The target was TraB, a conjugal transfer protein from Streptomyces; the sequence used may represent a single domain. The binding site ran along a set of helices, where leucines, alanines and other nonpolar residues were interspersed with polar and charged side chains.

Target sequence: MGEIQPARNTAPTPGGDGARYTTLQNRLTAFAEDLGRADALLAQLAKRIEGNAERATGIARRAAESDFDSKPVRLAEAVGLALGGNVPDVRRLARMAAATAQQADNARHTHQRLYGRLHNVRSQRTARTPKPGAFNRPT

The binder was a 72-residue minibinder made of two helices joined by a loop.

Starting sequence: NKLEEFEKKNEKLLDEFKEGVRKFKKELKEHKHDEEGYENIVLKFIEDSKKFLKKILKSLLEALEEAEEEEE

Every structure and outcome here came from computational prediction, with nothing measured in a laboratory. In each round, replacements were made in the current lead, meaning the best design up to that point, and the result was compared with it. Replacements always refer to binder residues.

## Round 1: position 57

The replacement p.Leu57Tyr left predicted binding about the same. In the binder's second helix, leucine had rested against target Leu42, and tyrosine reached both Leu42 and Leu45. There appeared to be room for a ring, but the wider contact brought no clear benefit, and the starting design remained the current lead.

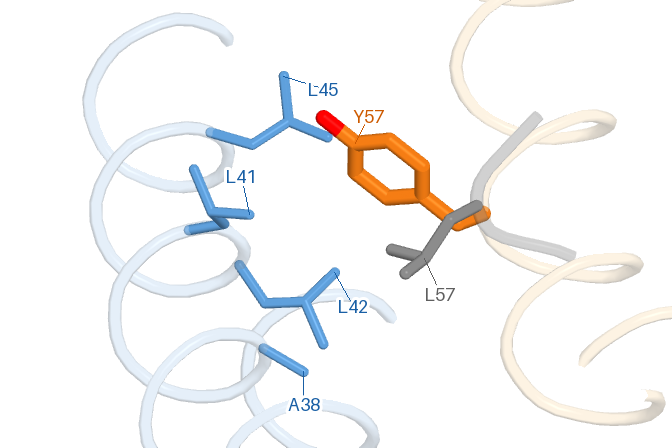
The p.Leu57Tyr replacement, with the old side chain in gray, the new one in orange, and target Ala38, Leu41, Leu42 and Leu45 in blue. Only one of the repeated predictions is pictured each time, with dashes for its possible hydrogen bonds; the text counts only contacts that most of the models share.

## Round 2: position 15

With p.Asp15Glu, the modelled interaction was essentially unchanged. Neither residue made a consistent contact with the target from this first-helix position. Lengthening the side chain while keeping its charge probably altered little that the target could sense, and aspartate stayed.

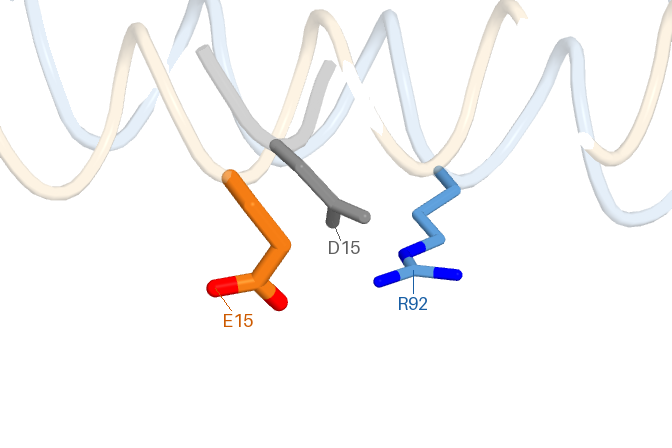
The p.Asp15Glu replacement, shown with target Arg92.

## Round 3: position 38

The p.Tyr38Leu variant underperformed in silico and was dropped. Early in the second helix, tyrosine had lain against target Thr110, His111 and Tyr115 and formed a hydrogen bond to the backbone of target Ala107. The variant could not be placed reliably on the target, so its contacts were unknown. Leucine lacks both the ring and the hydroxyl, and either loss could have mattered.

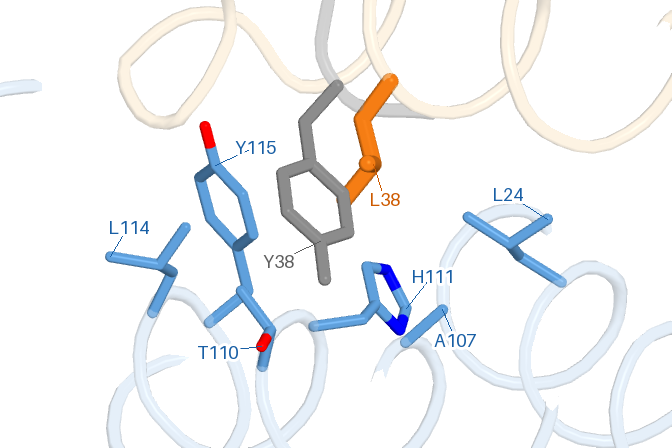
The p.Tyr38Leu replacement among target Leu24, Ala107, Thr110, His111, Leu114 and Tyr115.

## Round 4: positions 17 and 35

Predicted binding was far weaker after p.Phe17Asp + p.Glu35Ser, and neither replacement was kept. Binder Phe17, in the first helix, had contacted target Met96 and Thr100. Binder Glu35, in the second, had formed a salt bridge with target Arg122 and met target Tyr115 through packing and a backbone hydrogen bond.

No dependable arrangement of the new complex emerged. Aspartate would put a charge against a largely nonpolar patch, while serine would give up the salt bridge, but the round could not apportion the damage.

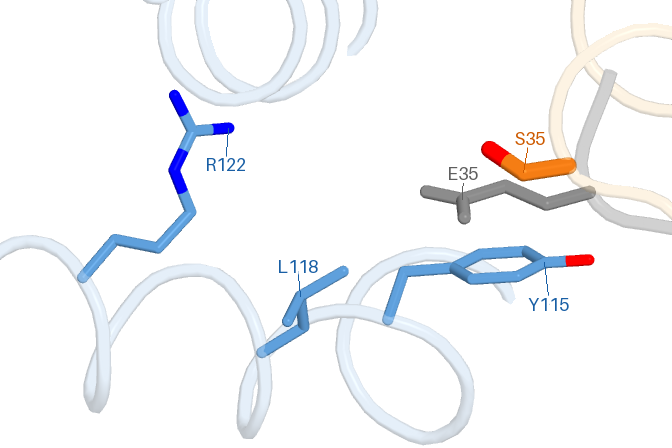
The p.Glu35Ser replacement, with target Tyr115, Leu118 and Arg122.

## Round 5: position 28

The replacement p.Leu28Ala was predicted to impair binding, so leucine was retained. Late in the first helix, it had only grazed target Ala107, and the variant's placement was uncertain. So slight a contact did not explain the loss. One possibility was that leucine helped support the binder's own helices, a job for which alanine would be too small.

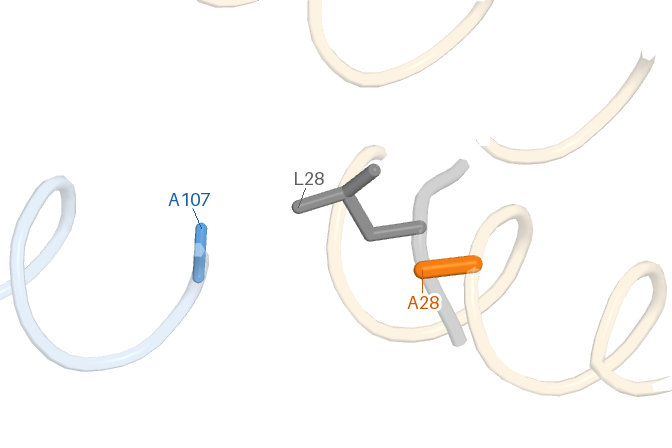
The p.Leu28Ala replacement beside target Ala107.

## Round 6: position 25

The p.Lys25Arg variant performed about as well in silico as the current lead. Both long, positive side chains leaned on target Gln103 from the first helix, as suited a conservative exchange. A salt bridge appeared elsewhere, between binder Glu36 and target Arg20, without an overall gain, and the replacement was not adopted.

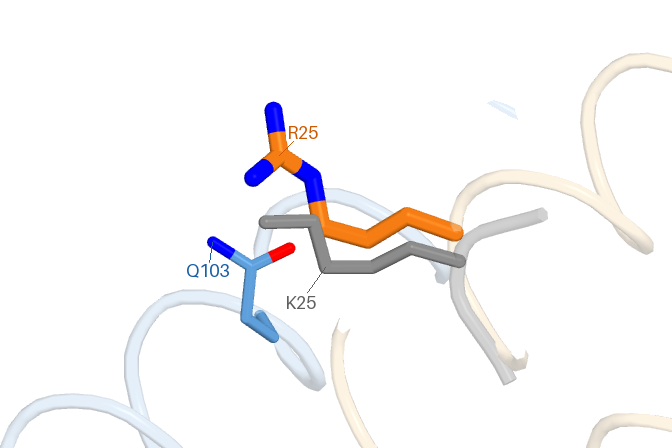
The p.Lys25Arg replacement next to target Gln103.

## Round 7: position 68

Predicted binding held steady with p.Glu68Leu. Near the end of the second helix, glutamate had formed a hydrogen bond with target Asn52, whereas leucine merely brushed target Leu83. That hydrogen bond seemed dispensable, as exposed ones often are because water competes for both partners. The current lead kept its glutamate.

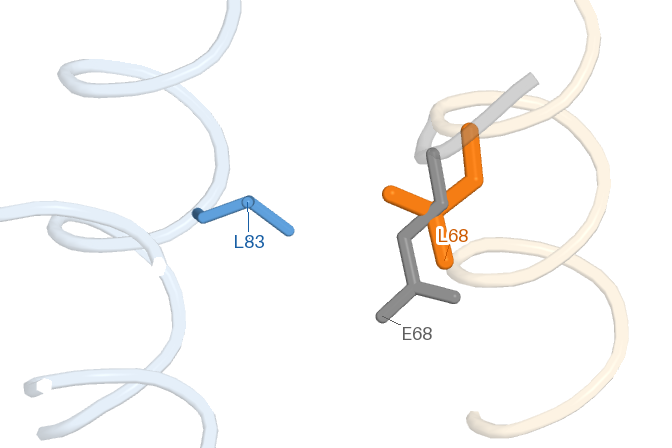
The p.Glu68Leu replacement and target Leu83, with the old binder superimposed on the new pose.

## Round 8: position 17

The modelled interaction got weaker with p.Phe17Val, which was discarded. Phenylalanine had covered target Met96 and Thr100, and the valine variant had no trustworthy bound model. Because valine is also nonpolar, the result suggested that hydrophobicity alone was insufficient here. Its shorter reach, or the poorer fit of a beta-branched residue in a helix, could have been responsible.

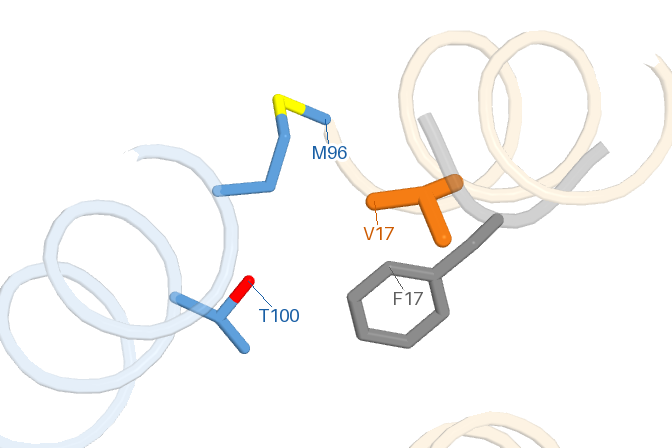
The p.Phe17Val replacement, with target Met96 and Thr100.

## Round 9: position 40

The replacement p.Asn40Glu made little difference to predicted binding and was not carried forward. Asparagine, in the second helix, had formed a hydrogen bond with target Arg20, but glutamate found no lasting partner despite its complementary charge. Farther along, binder Leu64 gained contact with target Arg48, and binder Glu71 formed a salt bridge with target Arg55. These shifts may have offset the loss, or all may have been minor.

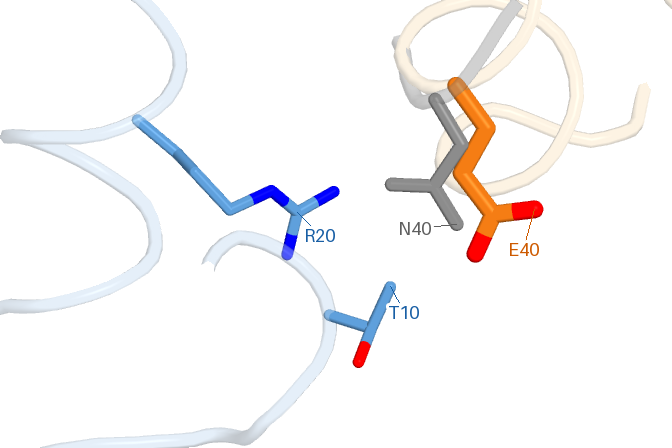
The p.Asn40Glu replacement, shown with target Thr10 and Arg20.

## Round 10: position 3

After p.Leu3Tyr, the modelled interface neither improved nor deteriorated appreciably. Leucine, at the start of the first helix, had touched target Leu83, and tyrosine settled against neighbouring Ala82 instead. This looked like an even trade of nonpolar contacts, and leucine stayed.

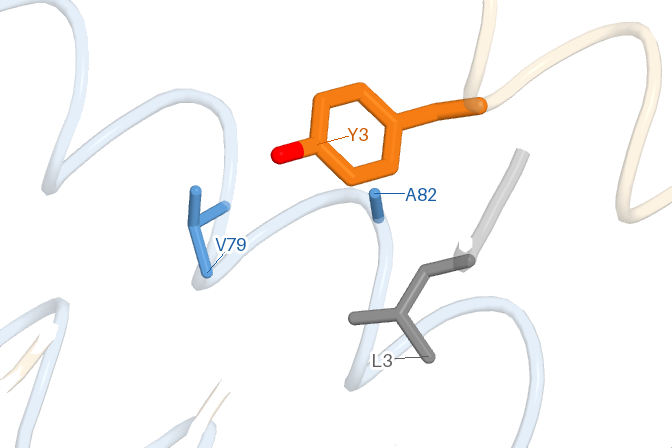
The p.Leu3Tyr replacement with target Val79 and Ala82, the old binder overlaid on the new pose.

## Round 11: position 7

The p.Glu7Lys variant outperformed the current lead in silico. Glutamate in the first helix had placed its negative charge near that of target Asp89. Lysine lay against the same aspartate and formed a salt bridge with it. Turning a repulsion into an attraction was the likely source of the gain, and this variant became the current lead.

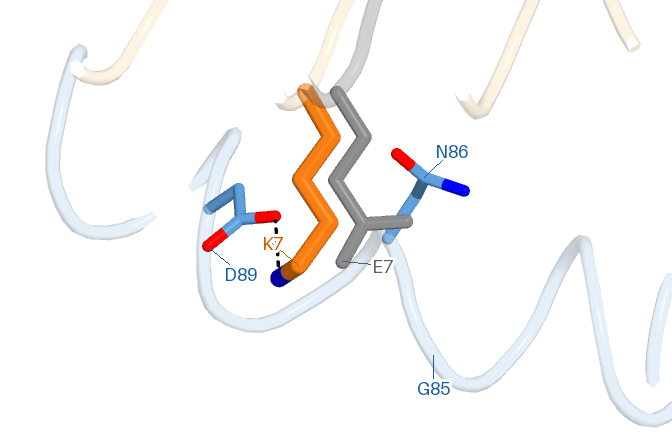
The p.Glu7Lys replacement facing target Gly85, Asn86 and Asp89.

## Round 12: positions 42 and 43

The modelled interface deteriorated sharply with p.Val42Tyr + p.Leu43Asp, and the pair was rejected. In the second helix, binder Val42 had nestled against target Leu24 and Leu28, while binder Leu43 also met target Leu24. The variant could not be positioned with confidence. Tyrosine may have crowded a space suited to valine, and aspartate may have been costly to bury beside leucine, but neither was tested alone.

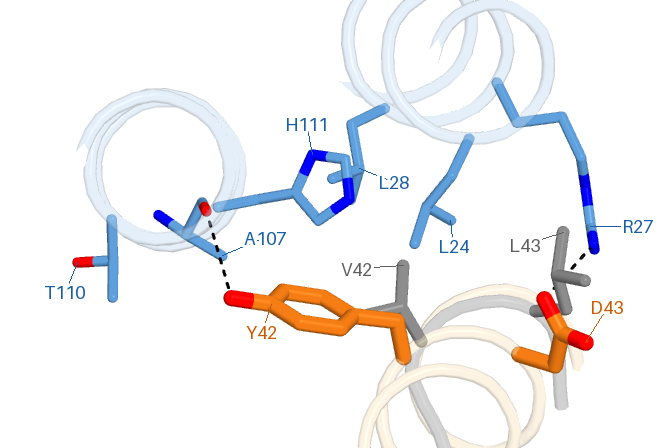
The p.Val42Tyr + p.Leu43Asp replacements, with target Leu24, Arg27, Leu28, Ala107, Thr110 and His111.

## Round 13: position 71

With p.Glu71Pro, predicted binding stayed much as it was. Glutamate had made only glancing contact with target Asn52, Arg55 and Ala56, and proline made none that persisted. The hydrogen bond between binder Glu68 and target Asn52 also disappeared. Proline usually disrupts helices, but as the penultimate residue it probably had little to disturb. It was not kept.

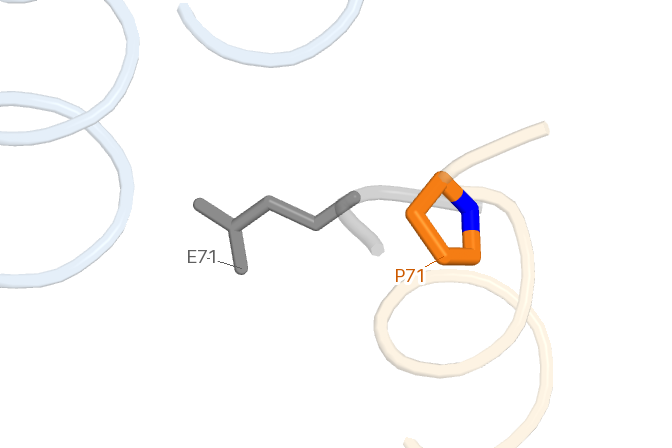
The p.Glu71Pro replacement, with the old binder superimposed on the new pose and no target residue near enough to draw.

## Round 14: position 17

Predicted binding was weaker with p.Phe17Ile, so phenylalanine remained. Isoleucine preserved the contact with target Met96 but lost the one with target Thr100, and a new contact between binder Phe6 and target Val90 did not compensate. Together with the valine result, this suggested that a broad aromatic ring spanned the patch better than a smaller, branched side chain.

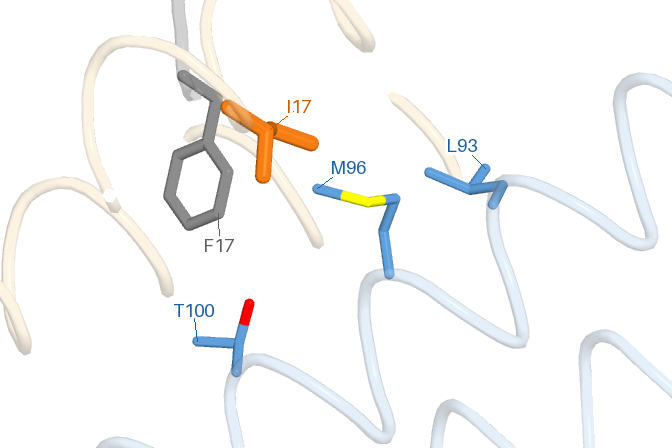
The p.Phe17Ile replacement beside target Leu93, Met96 and Thr100.

## Round 15: position 14

The replacement p.Leu14Ile was roughly neutral in silico and was not adopted. From the first helix, both isomers contacted target Arg92, Leu93 and Met96, so this patch appeared to accept either shape. Elsewhere, binder Glu39 lost its hydrogen bond to target His111 with no evident net cost.

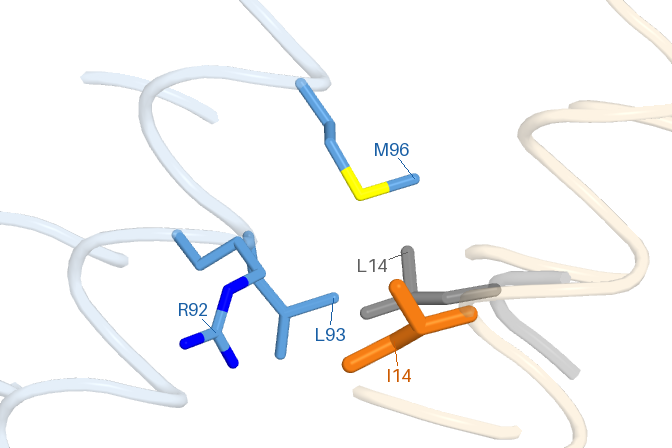
The p.Leu14Ile replacement against target Arg92, Leu93 and Met96.

## Round 16: position 21

The replacement p.Val21Arg was predicted to improve binding, and it joined Lys7 in the current lead. Valine, in the first helix, had scarcely reached target Gln103. Arginine extended along target Met96, Ala99 and Gln103, with hydrogen bonding to Gln103 that involved backbone as well as side-chain atoms. Its long aliphatic stem and polar tip probably suited this mixed surface.

Other contacts shifted too. Binder Phe24 gained contact with target Gln103 as binder Lys25 lost it, binder Leu64 met target Leu45, and binder Glu68 gave up its hydrogen bond to target Asn52.

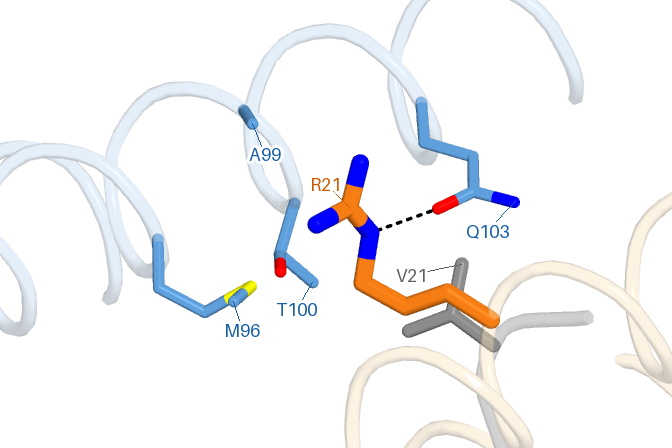
The p.Val21Arg replacement, with target Met96, Ala99, Thr100 and Gln103.

## Round 17: positions 21 and 45

The modelled interaction became far weaker with p.Arg21Tyr + p.Phe45Met, and both were discarded. Tyrosine still touched target Gln103 and formed a hydrogen bond with it, but lost the backbone hydrogen bond and the contacts with target Met96 and Ala99. In the second helix, binder Phe45 had bridged target Phe31 and Thr100, whereas methionine held no consistent contact.

Binder Phe24 also parted from target Gln103 and Ala107, while contacts rearranged around binder Leu57, Leu64 and Glu68. Looser packing at the centre of the interface was a plausible cause, although neither replacement could be blamed individually.

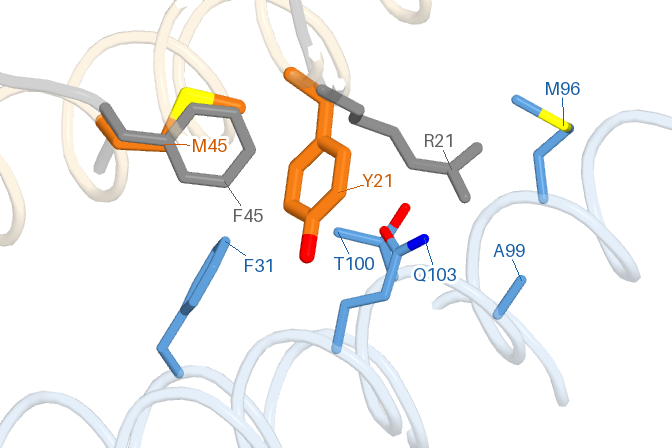
The p.Arg21Tyr + p.Phe45Met replacements among target Phe31, Met96, Ala99, Thr100 and Gln103.

## Round 18: positions 49 and 53

The modelled interface improved with p.Ser49Gly + p.Leu53Phe, and both replacements entered the current lead. The positions lay one turn apart in the second helix. Serine had rested on target Phe31, which glycine only skimmed. Leucine had hardly reached target Leu35, whereas phenylalanine fitted against target Leu35, Met96 and Ala97.

Binder Phe45 gained contact with target Gln103, as did binder Leu57 with target Ala38 and Leu41. Meanwhile, binder Leu3, Leu14 and Arg21 lost contact with target Ala82, Arg92 and Met96, respectively. The new ring may have filled a gap between target helices, perhaps with glycine making room, but the gain could be assigned only to the pair.

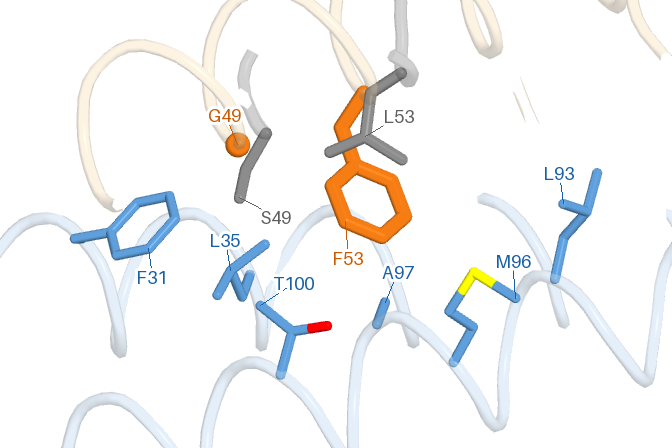
The p.Ser49Gly + p.Leu53Phe replacements, with target Phe31, Leu35, Leu93, Met96, Ala97 and Thr100.

## The resulting design

The best design overall carried p.Glu7Lys + p.Val21Arg + p.Ser49Gly + p.Leu53Phe. It far outperformed the starting design in silico, and its interface was predicted with confidence.

Final sequence: NKLEEFKKKNEKLLDEFKEGRRKFKKELKEHKHDEEGYENIVLKFIEDGKKFFKKILKSLLEALEEAEEEEE

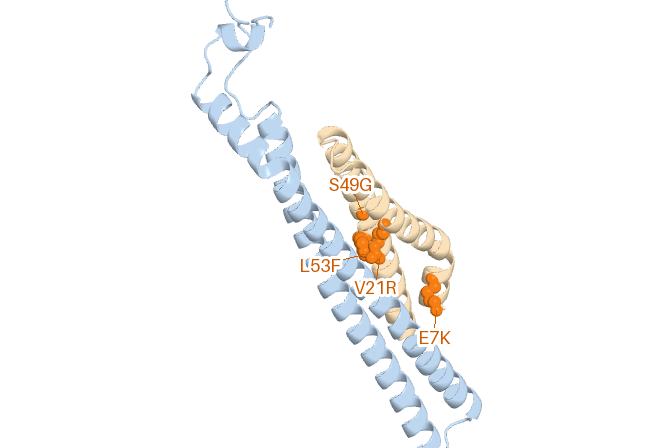
The whole final complex, with the target in pale blue, the binder in pale orange, and side chains that differ from the start as orange spheres.

## What the target asked of a binder

The predictions favored a nonpolar face with large aromatic side chains. The clearest cases were binder Phe17, over target Met96 and Thr100, and binder Tyr38, which combined packing with a hydrogen bond to the backbone of target Ala107. Paired replacements gave less direct support to binder Phe45 against target Phe31, to aliphatic binder residues at 42 and 43 against target Leu24, and to binder Phe53 together with Gly49. Leucine was also preferred to alanine at binder position 28, possibly for structural reasons.

Around this core, the predictions favored a positive side chain at binder position 7, opposite target Asp89, and a long hydrogen-bonding arginine at position 21, beside target Gln103. The replacements tried at binder positions 3, 14, 15, 25, 40, 57, 68 and 71 changed little, even when individual contacts came or went.

The models argued against placing a negative charge near target Asp89 and against shrinking binder residues 17, 28 or 38. With the caution due to paired changes, they also argued against acidic residues facing the target's nonpolar patches and against extra bulk at binder position 42.